User: The target is a family 4 uracil-DNA glycosylase from Bacillus: MLDYELAHMDSPVIVTLGNIALKRLAGNNKKITDVHGQLLKQPIQKLKNIQQAEFIWTEKEYNIFPTFHPASIFYNRSLLELIYEDLERLKNILG

The starting antibody Fv, numbered sequentially along each chain, is: VH: EVQLQQSGPELVKPGASVKMSCKASGYISTLTYMNWVKQSHGKSLEWIGRIPTLDGYVFYNQKFKGKATLTVDKSSRTAHMELRSLTSADSALYFCVRTDYDDGNLGVYWGQGTTVTVSS VL: DILLTQSPAILSVSPGERVSFSCRASQSVIEYLHWYQQRTNGSPRLVIKYASELESGIPSRFSGSGSGTDFTLSINSVESEDIADYYCQQSLRVSYTFGGGTKLEIK

Structure prediction before any mutation:
Amino acid sequence: MLDYELAHMDSPVIVTLGNIALKRLAGNNKKITDVHGQLLKQPIQKLKNIQQAEFIWTEKEYNIFPTFHPASIFYNRSLLELIYEDLERLKNILG
Amino acid sequence: EVQLQQSGPELVKPGASVKMSCKASGYISTLTYMNWVKQSHGKSLEWIGRIPTLDGYVFYNQKFKGKATLTVDKSSRTAHMELRSLTSADSALYFCVRTDYDDGNLGVYWGQGTTVTVSS
Amino acid sequence: DILLTQSPAILSVSPGERVSFSCRASQSVIEYLHWYQQRTNGSPRLVIKYASELESGIPSRFSGSGSGTDFTLSINSVESEDIADYYCQQSLRVSYTFGGGTKLEIK
């Protein structure tokens, strides 16, 4: 689901799964435990060029909806409850 | 140690509103939630909804949308539930229930309950 | 909503007997099914979480089993302090739901 652009609507929502995808897209200061299930509206990071270690922020803002990575359930099964709750909220946001 | 202190019994008239509280002690994180549960006639348990204890999006049982409103005051670590347009069907024991999600271990803690009695 | 059906409504047993409580879900809850005990005038307390995990502080005579739609709580030698109402609850999908309860009585 990371970076998947749904060919839907005027206001697409990018769903990120886990800390790695969240930080890659929305910045290293984000933590999944702080922002899961919240709709974030901000620029995203994208690769600049072959210097791979350098990112730039888009000028356009995007809607980002982070949740836990499904693989996290192997370490903490209670997180499935939070993932399902997050997805229920996402469903309500999308209408 | 986690402890939940609920406000005292309420005797109210039909059509009124009541707002009860649940104060949490102990460690609170972004993965700590306050649930509310209705117990009718000392038996039937119904989940009303839940709210993050550090505030956030509220999930309601559809049956209680419009009846119940969940809020938190982060500074006092107090969750509130307001019930509106009370009828005799709202007379019940109401519990706050804290759920903690942490590394591999779900914590569940119940308050002592708040009795609401609706009588004319 | 996921309906949880508990049976029977009342279990009446002698001290020292084994007893089993049944909970059936209208659709799979995987292992996201928990058991609560509520003594008269008390708050519910968690006994078994995730179908089979004994909660800390609960006597080892309590056990749980099942997955999917069929779940069982067992007490292998009932004691007088076990007189209570017992409820199952699912936490897989919002809205969370409880079973109707089973009352345990000691003859």
């Amino acid at each position: 689901m990371l970076d998947y652009e749904l060919a839907h609507m005027d206001s697409p929502v990018i769903v990120t799964l886990g800390n790695i995808a969240l930080k890659r897209l929305a910045g290293n200061n984000k933590k999944i435990t702080d922002v899961h299930g919240q709709l974030l509206k901000q620029p995203i990071q994208k690769l600049k060029n072959i210097q791979q270690a350098e990112f730039i922020w888009t000028e356009k803002e995007y809607n980002i909806f982070p949740t836990f990575h499904p693989a996290s359930i192997f370490y903490n099964r209670s997180l499935l409850e939070l993932i399902y709750e997050d997805l229920e909220r996402l469903k309500n946001i999308l209408g | 140690e986690v402890q939940l202190q609920q406000s005292g019994p309420e005797l109210v008239k039909p059509g009124a509103s009541v707002k009860m509280s649940c104060k949490a002690s102990g460690y609170i994180s972004t993965l700590t939630y306050m649930n509310w549960v209705k117990q009718s006639h000392g038996k039937s348990l119904e989940w009303i909804g839940r709210i993050p204890t550090l505030d956030g999006y509220v999930f309601y049982n559809q049956k209680f949308k419009g009846k119940a409103t969940l809020t938190v005051d982060k500074s006092s670590r107090t969750a509130h539930m307001e019930l509106r347009s009370l009828t005799s069907a709202d007379s019940a024991l109401y519990f706050c229930v804290r759920t903690d999600y942490d590394d591999g271990n779900l914590g569940v803690y119940w308050g002592q309950g708040t009795t609401v009695t609706v009588s004319s | 909503d996921i309906l949880l059906t508990q049976s029977p409504a009342i279990l009446s047993v002698s001290p020292g007997e084994r007893v089993s409580f049944s909970c059936r879900a209208s659709q799979s809850v995987i292992e996201y099914l928990h058991w609560y005990q509520q003594r008269t005038n008390g708050s519910p307390r968690l006994v078994i979480k995730y179908a089979s995990e004994l909660e800390s502080g609960i006597p080892s005579r309590f056990s749980g089993s099942g997955s999917g739609t069929d779940f069982t709580l067992s007490i292998n030698s009932v004691e007088s302090e076990d007189i209570a109402d017992y409820y199952c609850q699912q936490s897989l999908r919002v809205s969370y739901t409880f079973g109707g309860g089973t009352k345990l009585e000691i003859k």

Reply: Every structure and effect described here is a computer prediction, not a measurement.

User: Is heavy-chain D102S/G104P a neutral change for binding?

Reply: No, it's predicted to be very detrimental. Both CDR-H3 residues only graze target N76, with G104 also near target Y75, yet the mutant has no reliable binding pose. Proline may restrict a loop that needs glycine's flexibility, though the mutations aren't separated.

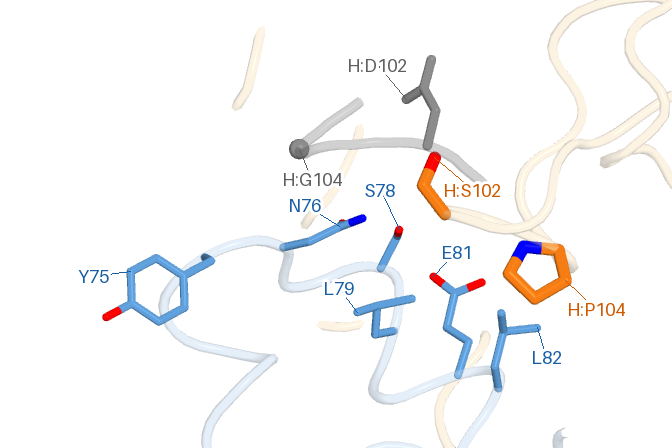
Heavy-chain D102S/G104P overlaid on the earlier pose near target Y75 and N76, with old side chains gray, new ones orange and target residues blue. These views use one predicted model apiece and draw its polar contacts as dashes; only those that persist from model to model count as bonds in the text.

User: Should heavy-chain Y33L/Y101E go into affinity maturation?

Reply: No; it's predicted to undermine binding severely, leaving no dependable pose. Y33 in CDR-H1 hydrogen-bonds to target H36 and rests against L82. Y101 in CDR-H3 lies against target S78, E81 and L82 and hydrogen-bonds to E81. Two rings disappear, and the new glutamate would probably repel target E81.

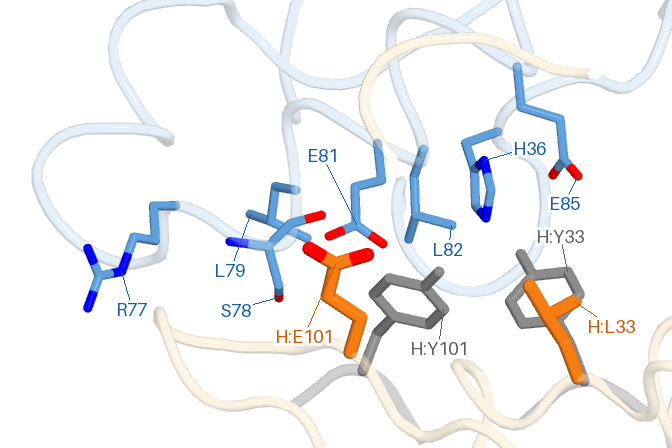
Heavy-chain Y33L/Y101E overlaid on the earlier pose near target H36, E81 and L82.

User: In which direction does heavy-chain L106N with light-chain Y32F push binding?

Reply: Upward, in the prediction, making this the best design so far. In CDR-H3, L106 hardly reaches the target, whereas asparagine hydrogen-bonds to target S78. In CDR-L1, F32 loses tyrosine's bond to the target R77 backbone but still covers R77, L80 and E81. Heavy-chain L31 and light-chain V94 also gain contacts, so the benefit has no single clear source.

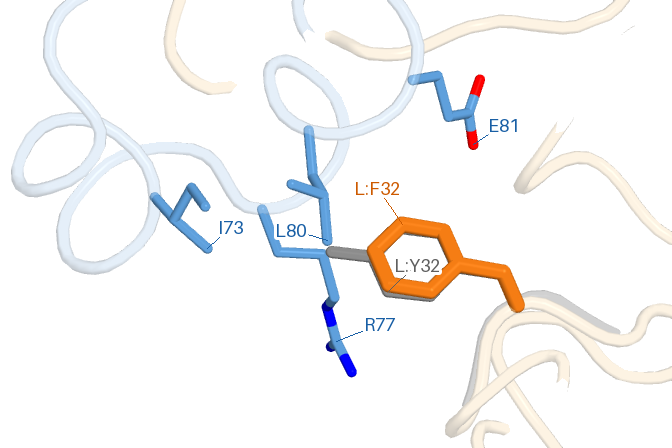
Light-chain Y32F beside target R77, L80 and E81.

User: Does the antibody bind better with light-chain L92Y/R93S?

Reply: No, predicted binding is worse, so neither is kept. In CDR-L3, L92 touches target L80 and Y84, while tyrosine reaches only Y84. R93 also leans on target Y84, and serine makes no lasting contact. Thinner coverage of this hydrophobic patch may be the cost.

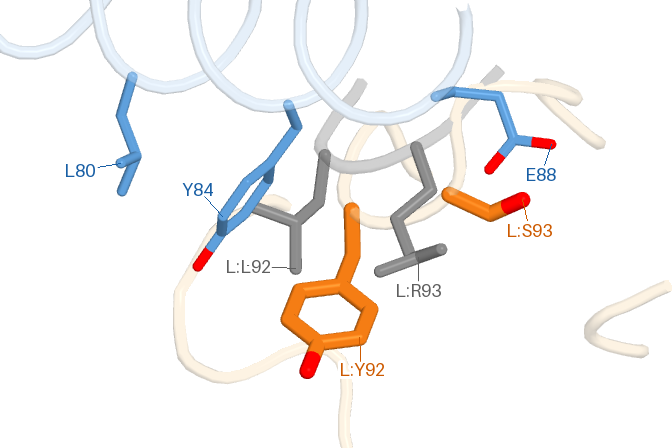
Light-chain L92Y/R93S near target L80 and Y84.

User: Is heavy-chain F59R/Y101N a gain-of-binding design?

Reply: No, it's predicted to lose a great deal, with no trustworthy pose. F59 in CDR-H2 spans target E85, E88 and R89. Arginine might suit those acids but could repel target R89. Asparagine is probably too small to replace Y101 across target S78, E81 and L82.

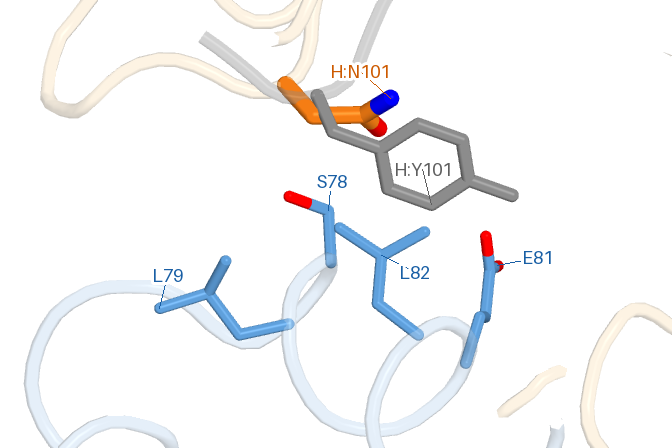
Heavy-chain Y101N near target S78, E81 and L82.

User: Does heavy-chain Y57D/N106F with light-chain S91N compromise binding relative to the best design so far?

Reply: Yes, badly, according to the prediction. The mutations replace Y57's packing on target R89, N106's hydrogen bond to target S78 and S91's to target E81. With no credible pose remaining, the blame can't be divided.

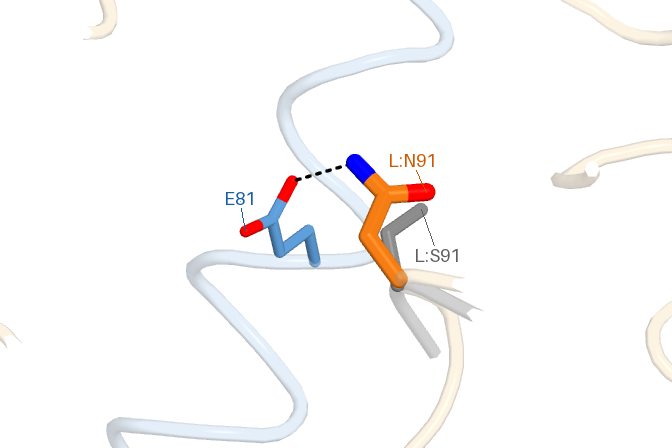
Light-chain S91N beside target E81.

User: Is heavy-chain L31T with light-chain R93M neutral?

Reply: No, it's predicted to be detrimental and is dropped. L31 in CDR-H1 nestles against target T33 and F68, which the shorter, more polar threonine fails to hold. Methionine preserves R93's contact with target Y84. That points tentatively to L31T, although several other contacts shift too.

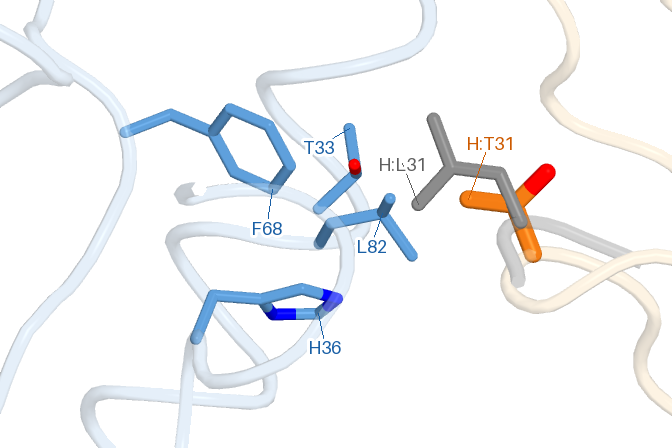
Heavy-chain L31T near target T33, H36 and F68.

User: Should heavy-chain N106I with light-chain S52D/Y96R go into affinity maturation?

Reply: Yes; it's expected to boost binding and becomes the best design so far. In CDR-L3, Y96 only brushes target E81 and E85, whereas arginine forms salt bridges with both. I106 gives up the bond to target S78, and D52 merely grazes target R77. Charge pairing is a plausible explanation, including a new bridge from heavy-chain D55 to target R89.

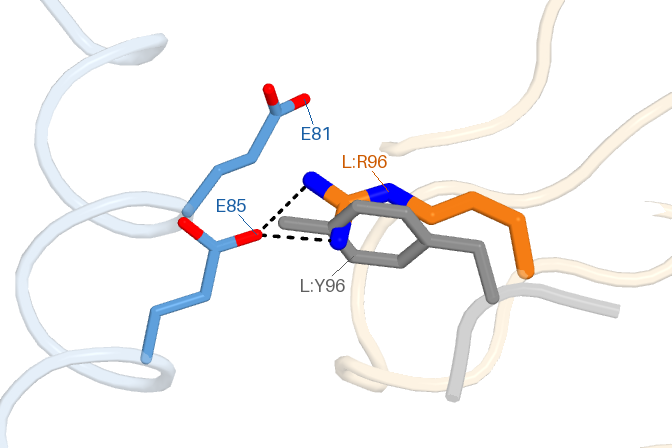
Light-chain Y96R beside target E81 and E85.

User: Which way does heavy-chain P52A/Y101E push binding?

Reply: Steeply downward in the prediction, with no reliable pose. P52 in CDR-H2 scarcely meets target R89, though it may shape the loop. Y101E again swaps a well-packed ring for a negative charge beside target E81, making it the likelier culprit.

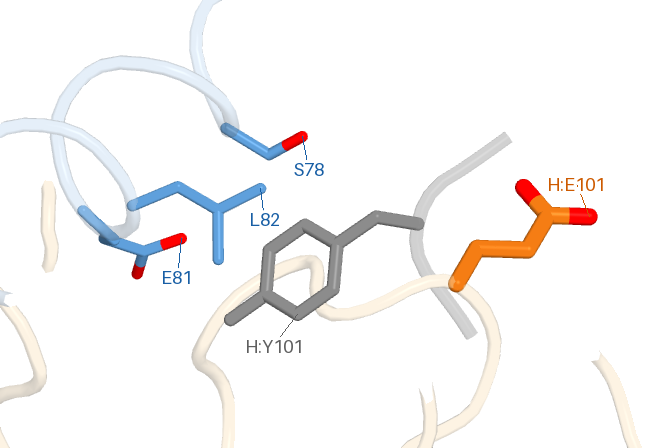
Heavy-chain Y101E near target S78, E81 and L82.

User: Does the antibody bind better with heavy-chain R50N/P52D and light-chain V94Y?

Reply: No, it's predicted to bind far worse, and no convincing pose emerges. R50N removes a CDR-H2 salt bridge to target E85, and P52D adds an acid in the same loop. Tyrosine may also crowd the spot where V94 fits against target E85 and E88.

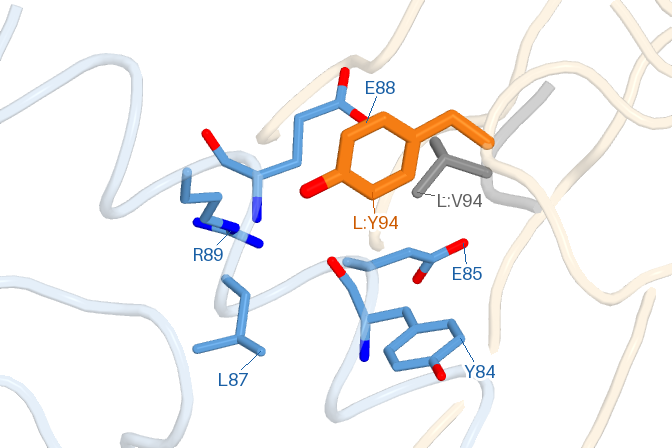
Light-chain V94Y overlaid on the earlier pose near target Y84, E85 and E88.

User: Should heavy-chain T30A with light-chain L92F count as gaining binding?

Reply: No, predicted binding is about level, so neither is adopted. T30 hydrogen-bonds to the target T33 backbone and touches D34, while alanine simply rests on T33. Phenylalanine keeps leucine's contact with target Y84. Both positions appear tolerant of these changes.

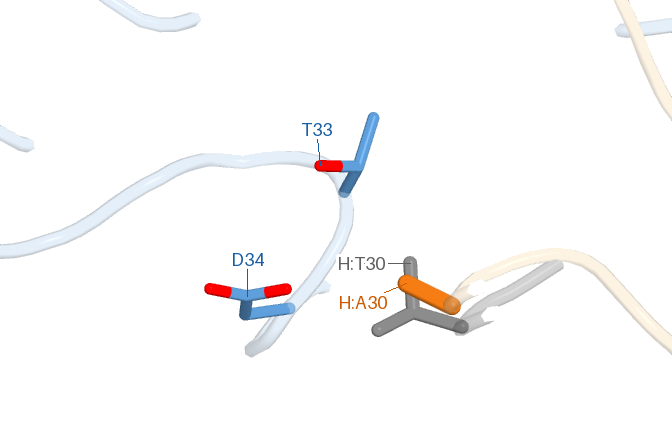
Heavy-chain T30A beside target T33 and D34.

User: Does light-chain F32Y/R96Y compromise binding?

Reply: Yes, the prediction puts it below the best design so far. Y32 regains its bond to the target R77 backbone. Y96, however, offers only packing and a hydrogen bond to target E85 in place of salt bridges to E81 and E85. Heavy-chain D55 also loses its bridge to target R89. These acids seem to prefer a positive partner.

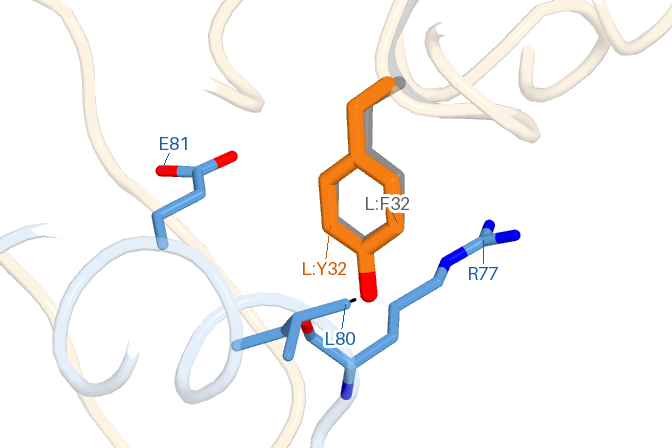
Light-chain F32Y beside target R77, L80 and E81.

User: Is heavy-chain P52K with light-chain F32Y neutral?

Reply: No, it's predicted to be beneficial and becomes the best design so far. Where proline contributes little contact, lysine reaches target H36, lying against it and hydrogen-bonding to its side chain and backbone. Y32 restores the bond to the target R77 backbone. These gains apparently outweigh K52's proximity to the positive target R89 and the loss of light-chain R96's bridge to target E81.

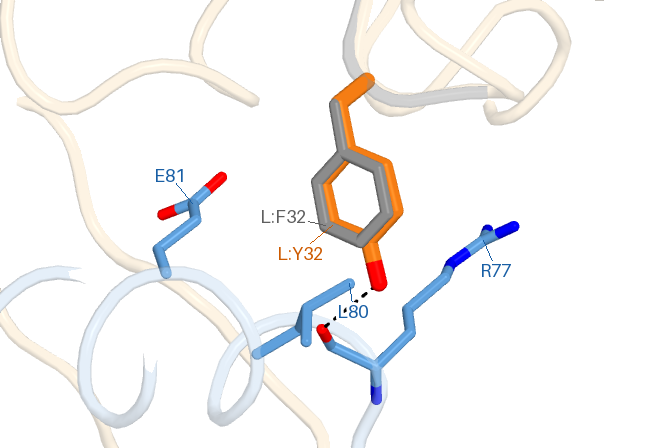
Light-chain F32Y next to target R77, L80 and E81.

User: Should heavy-chain Y33V/D55P go into affinity maturation?

Reply: No; it seems, computationally, to undermine binding. Valine loses Y33's contact with target L82. Proline retains D55's packing on target Q38 but cannot form its salt bridge to R89. Heavy-chain K52 also loses its bond to the target H36 backbone, perhaps because CDR-H2 shifts.

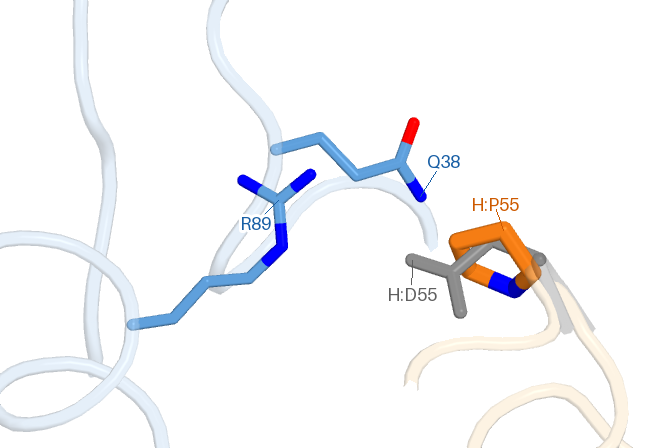
Heavy-chain D55P near target Q38 and R89.

User: In which direction does heavy-chain D102T with light-chain E31D/E53Y push binding?

Reply: Nowhere; predicted binding stays about where it is, and the mutations aren't kept. D31 preserves E31's salt bridge to target R77, while Y53 forfeits E53's. T102 adds a backbone hydrogen bond to target N76. One bridge to R77 may suffice, or the changes may offset each other.

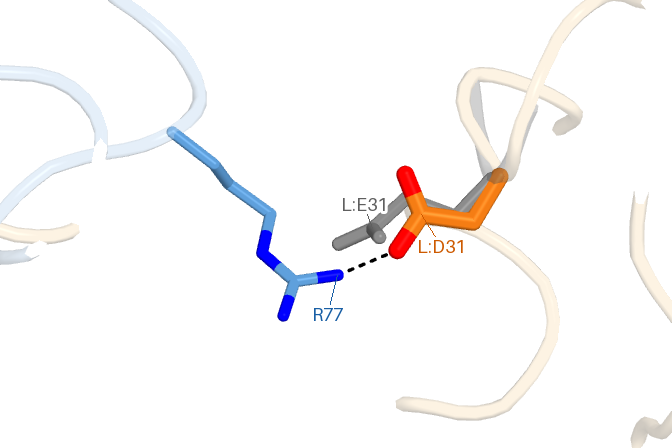
Light-chain E31D beside target R77.

User: Does the antibody bind better with heavy-chain Y57E/F59E and light-chain E31Y?

Reply: No, predicted binding is far worse, even though both glutamates form salt bridges with target R89. Y57's hydrogen bond to target N92, F59's packing on target E85 and E31's bridge to target R77 all vanish. Heavy-chain K52 also loosens its hold on target H36. Charge seems a poor substitute for the rings, particularly near the acidic target E85.

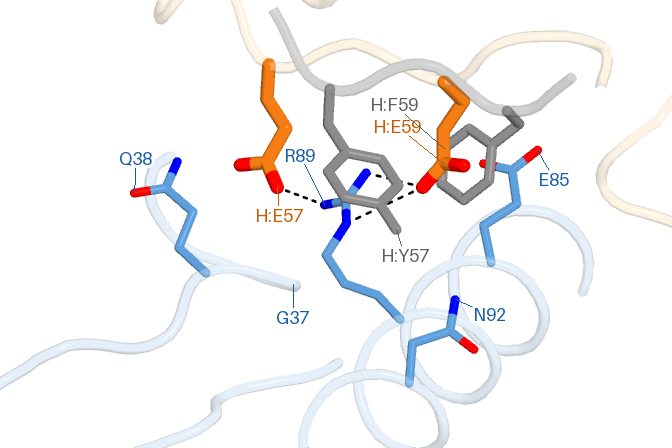
Heavy-chain Y57E/F59E near target E85, R89 and N92.

User: Is heavy-chain Y101F with light-chain Y32N a gain-of-binding design?

Reply: No, it's predicted to lose binding and is set aside. F101 keeps the packing on target S78, E81 and L82 but lacks the hydroxyl that bonds to E81. N32 gives up the bond to the target R77 backbone and hardly reaches L80 or E81. Either loss could matter.

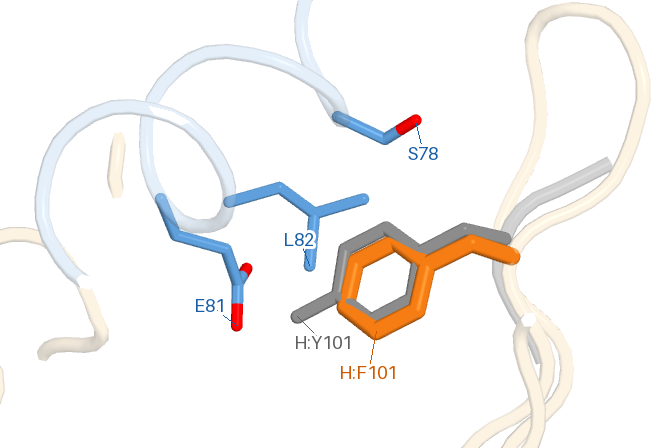
Heavy-chain Y101F near target S78, E81 and L82.

User: Does light-chain Y50E/S91K compromise binding?

Reply: Yes, it's predicted to fall short of the best design so far. Y50 in CDR-L2 covers target R77, S78 and E81 and hydrogen-bonds to E81. Glutamate bridges to target R77 and bonds to S78, but sits near the like-charged E81. K91 replaces serine's hydrogen bond to target E81 with a salt bridge. The added charge pairs apparently don't repay the repulsion and lost aromatic packing.

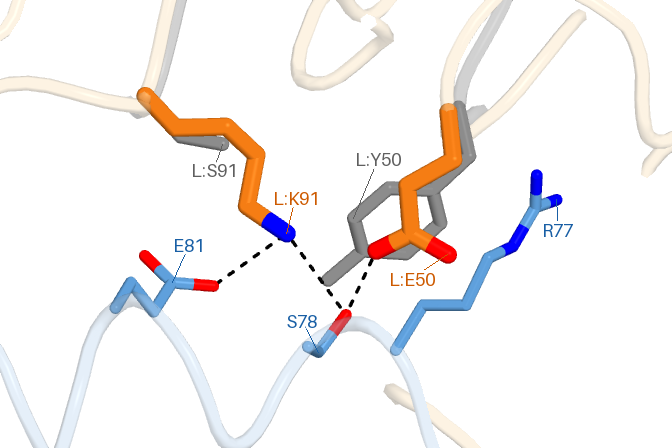
Light-chain Y50E/S91K near target R77, S78 and E81.

User: Which design is best overall?

Reply: The one carrying heavy-chain P52K/L106I and light-chain S52D/Y96R, with light-chain position 32 back to tyrosine. It has a confidently modelled interface and is predicted to bind far better than the start: VH: EVQLQQSGPELVKPGASVKMSCKASGYISTLTYMNWVKQSHGKSLEWIGRIKTLDGYVFYNQKFKGKATLTVDKSSRTAHMELRSLTSADSALYFCVRTDYDDGNIGVYWGQGTTVTVSS VL: DILLTQSPAILSVSPGERVSFSCRASQSVIEYLHWYQQRTNGSPRLVIKYADELESGIPSRFSGSGSGTDFTLSINSVESEDIADYYCQQSLRVSRTFGGGTKLEIK

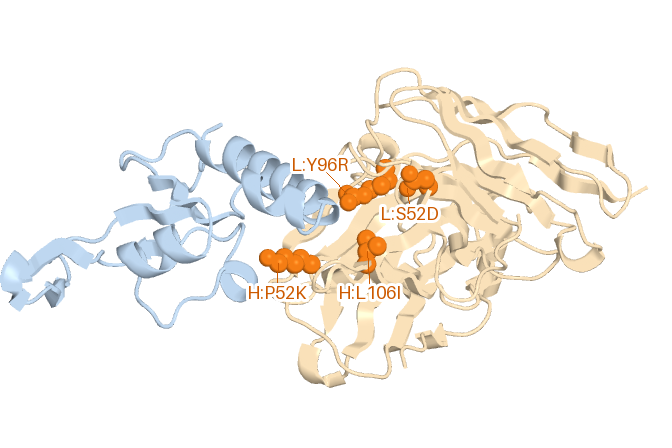
The final complex, with the target pale blue, the antibody pale orange and side chains that differ from the start as orange spheres.

User: What does this target want from a binder?

Reply: The predictions favor aromatic rings along the target's helical surface from R77 to N92: heavy-chain Y101 and light-chain Y32 and Y50 around target E81, and heavy-chain Y57 and F59 against target R89. Heavy-chain L31 and Y33 and light-chain L92 and V94 add hydrophobic packing, and light-chain S91 a compact hydrogen-bonding partner for target E81.

Around that core, they favor heavy-chain R50 and light-chain R96 opposite target E85, an acid at light-chain 31 for target R77, heavy-chain D55 for target R89, and heavy-chain K52 reaching target H36.

They disfavor trading contact rings for small or charged residues, placing acids beside target E81, and possibly proline at heavy-chain 104. Since the mutations come in groups, each position's individual role remains an inference.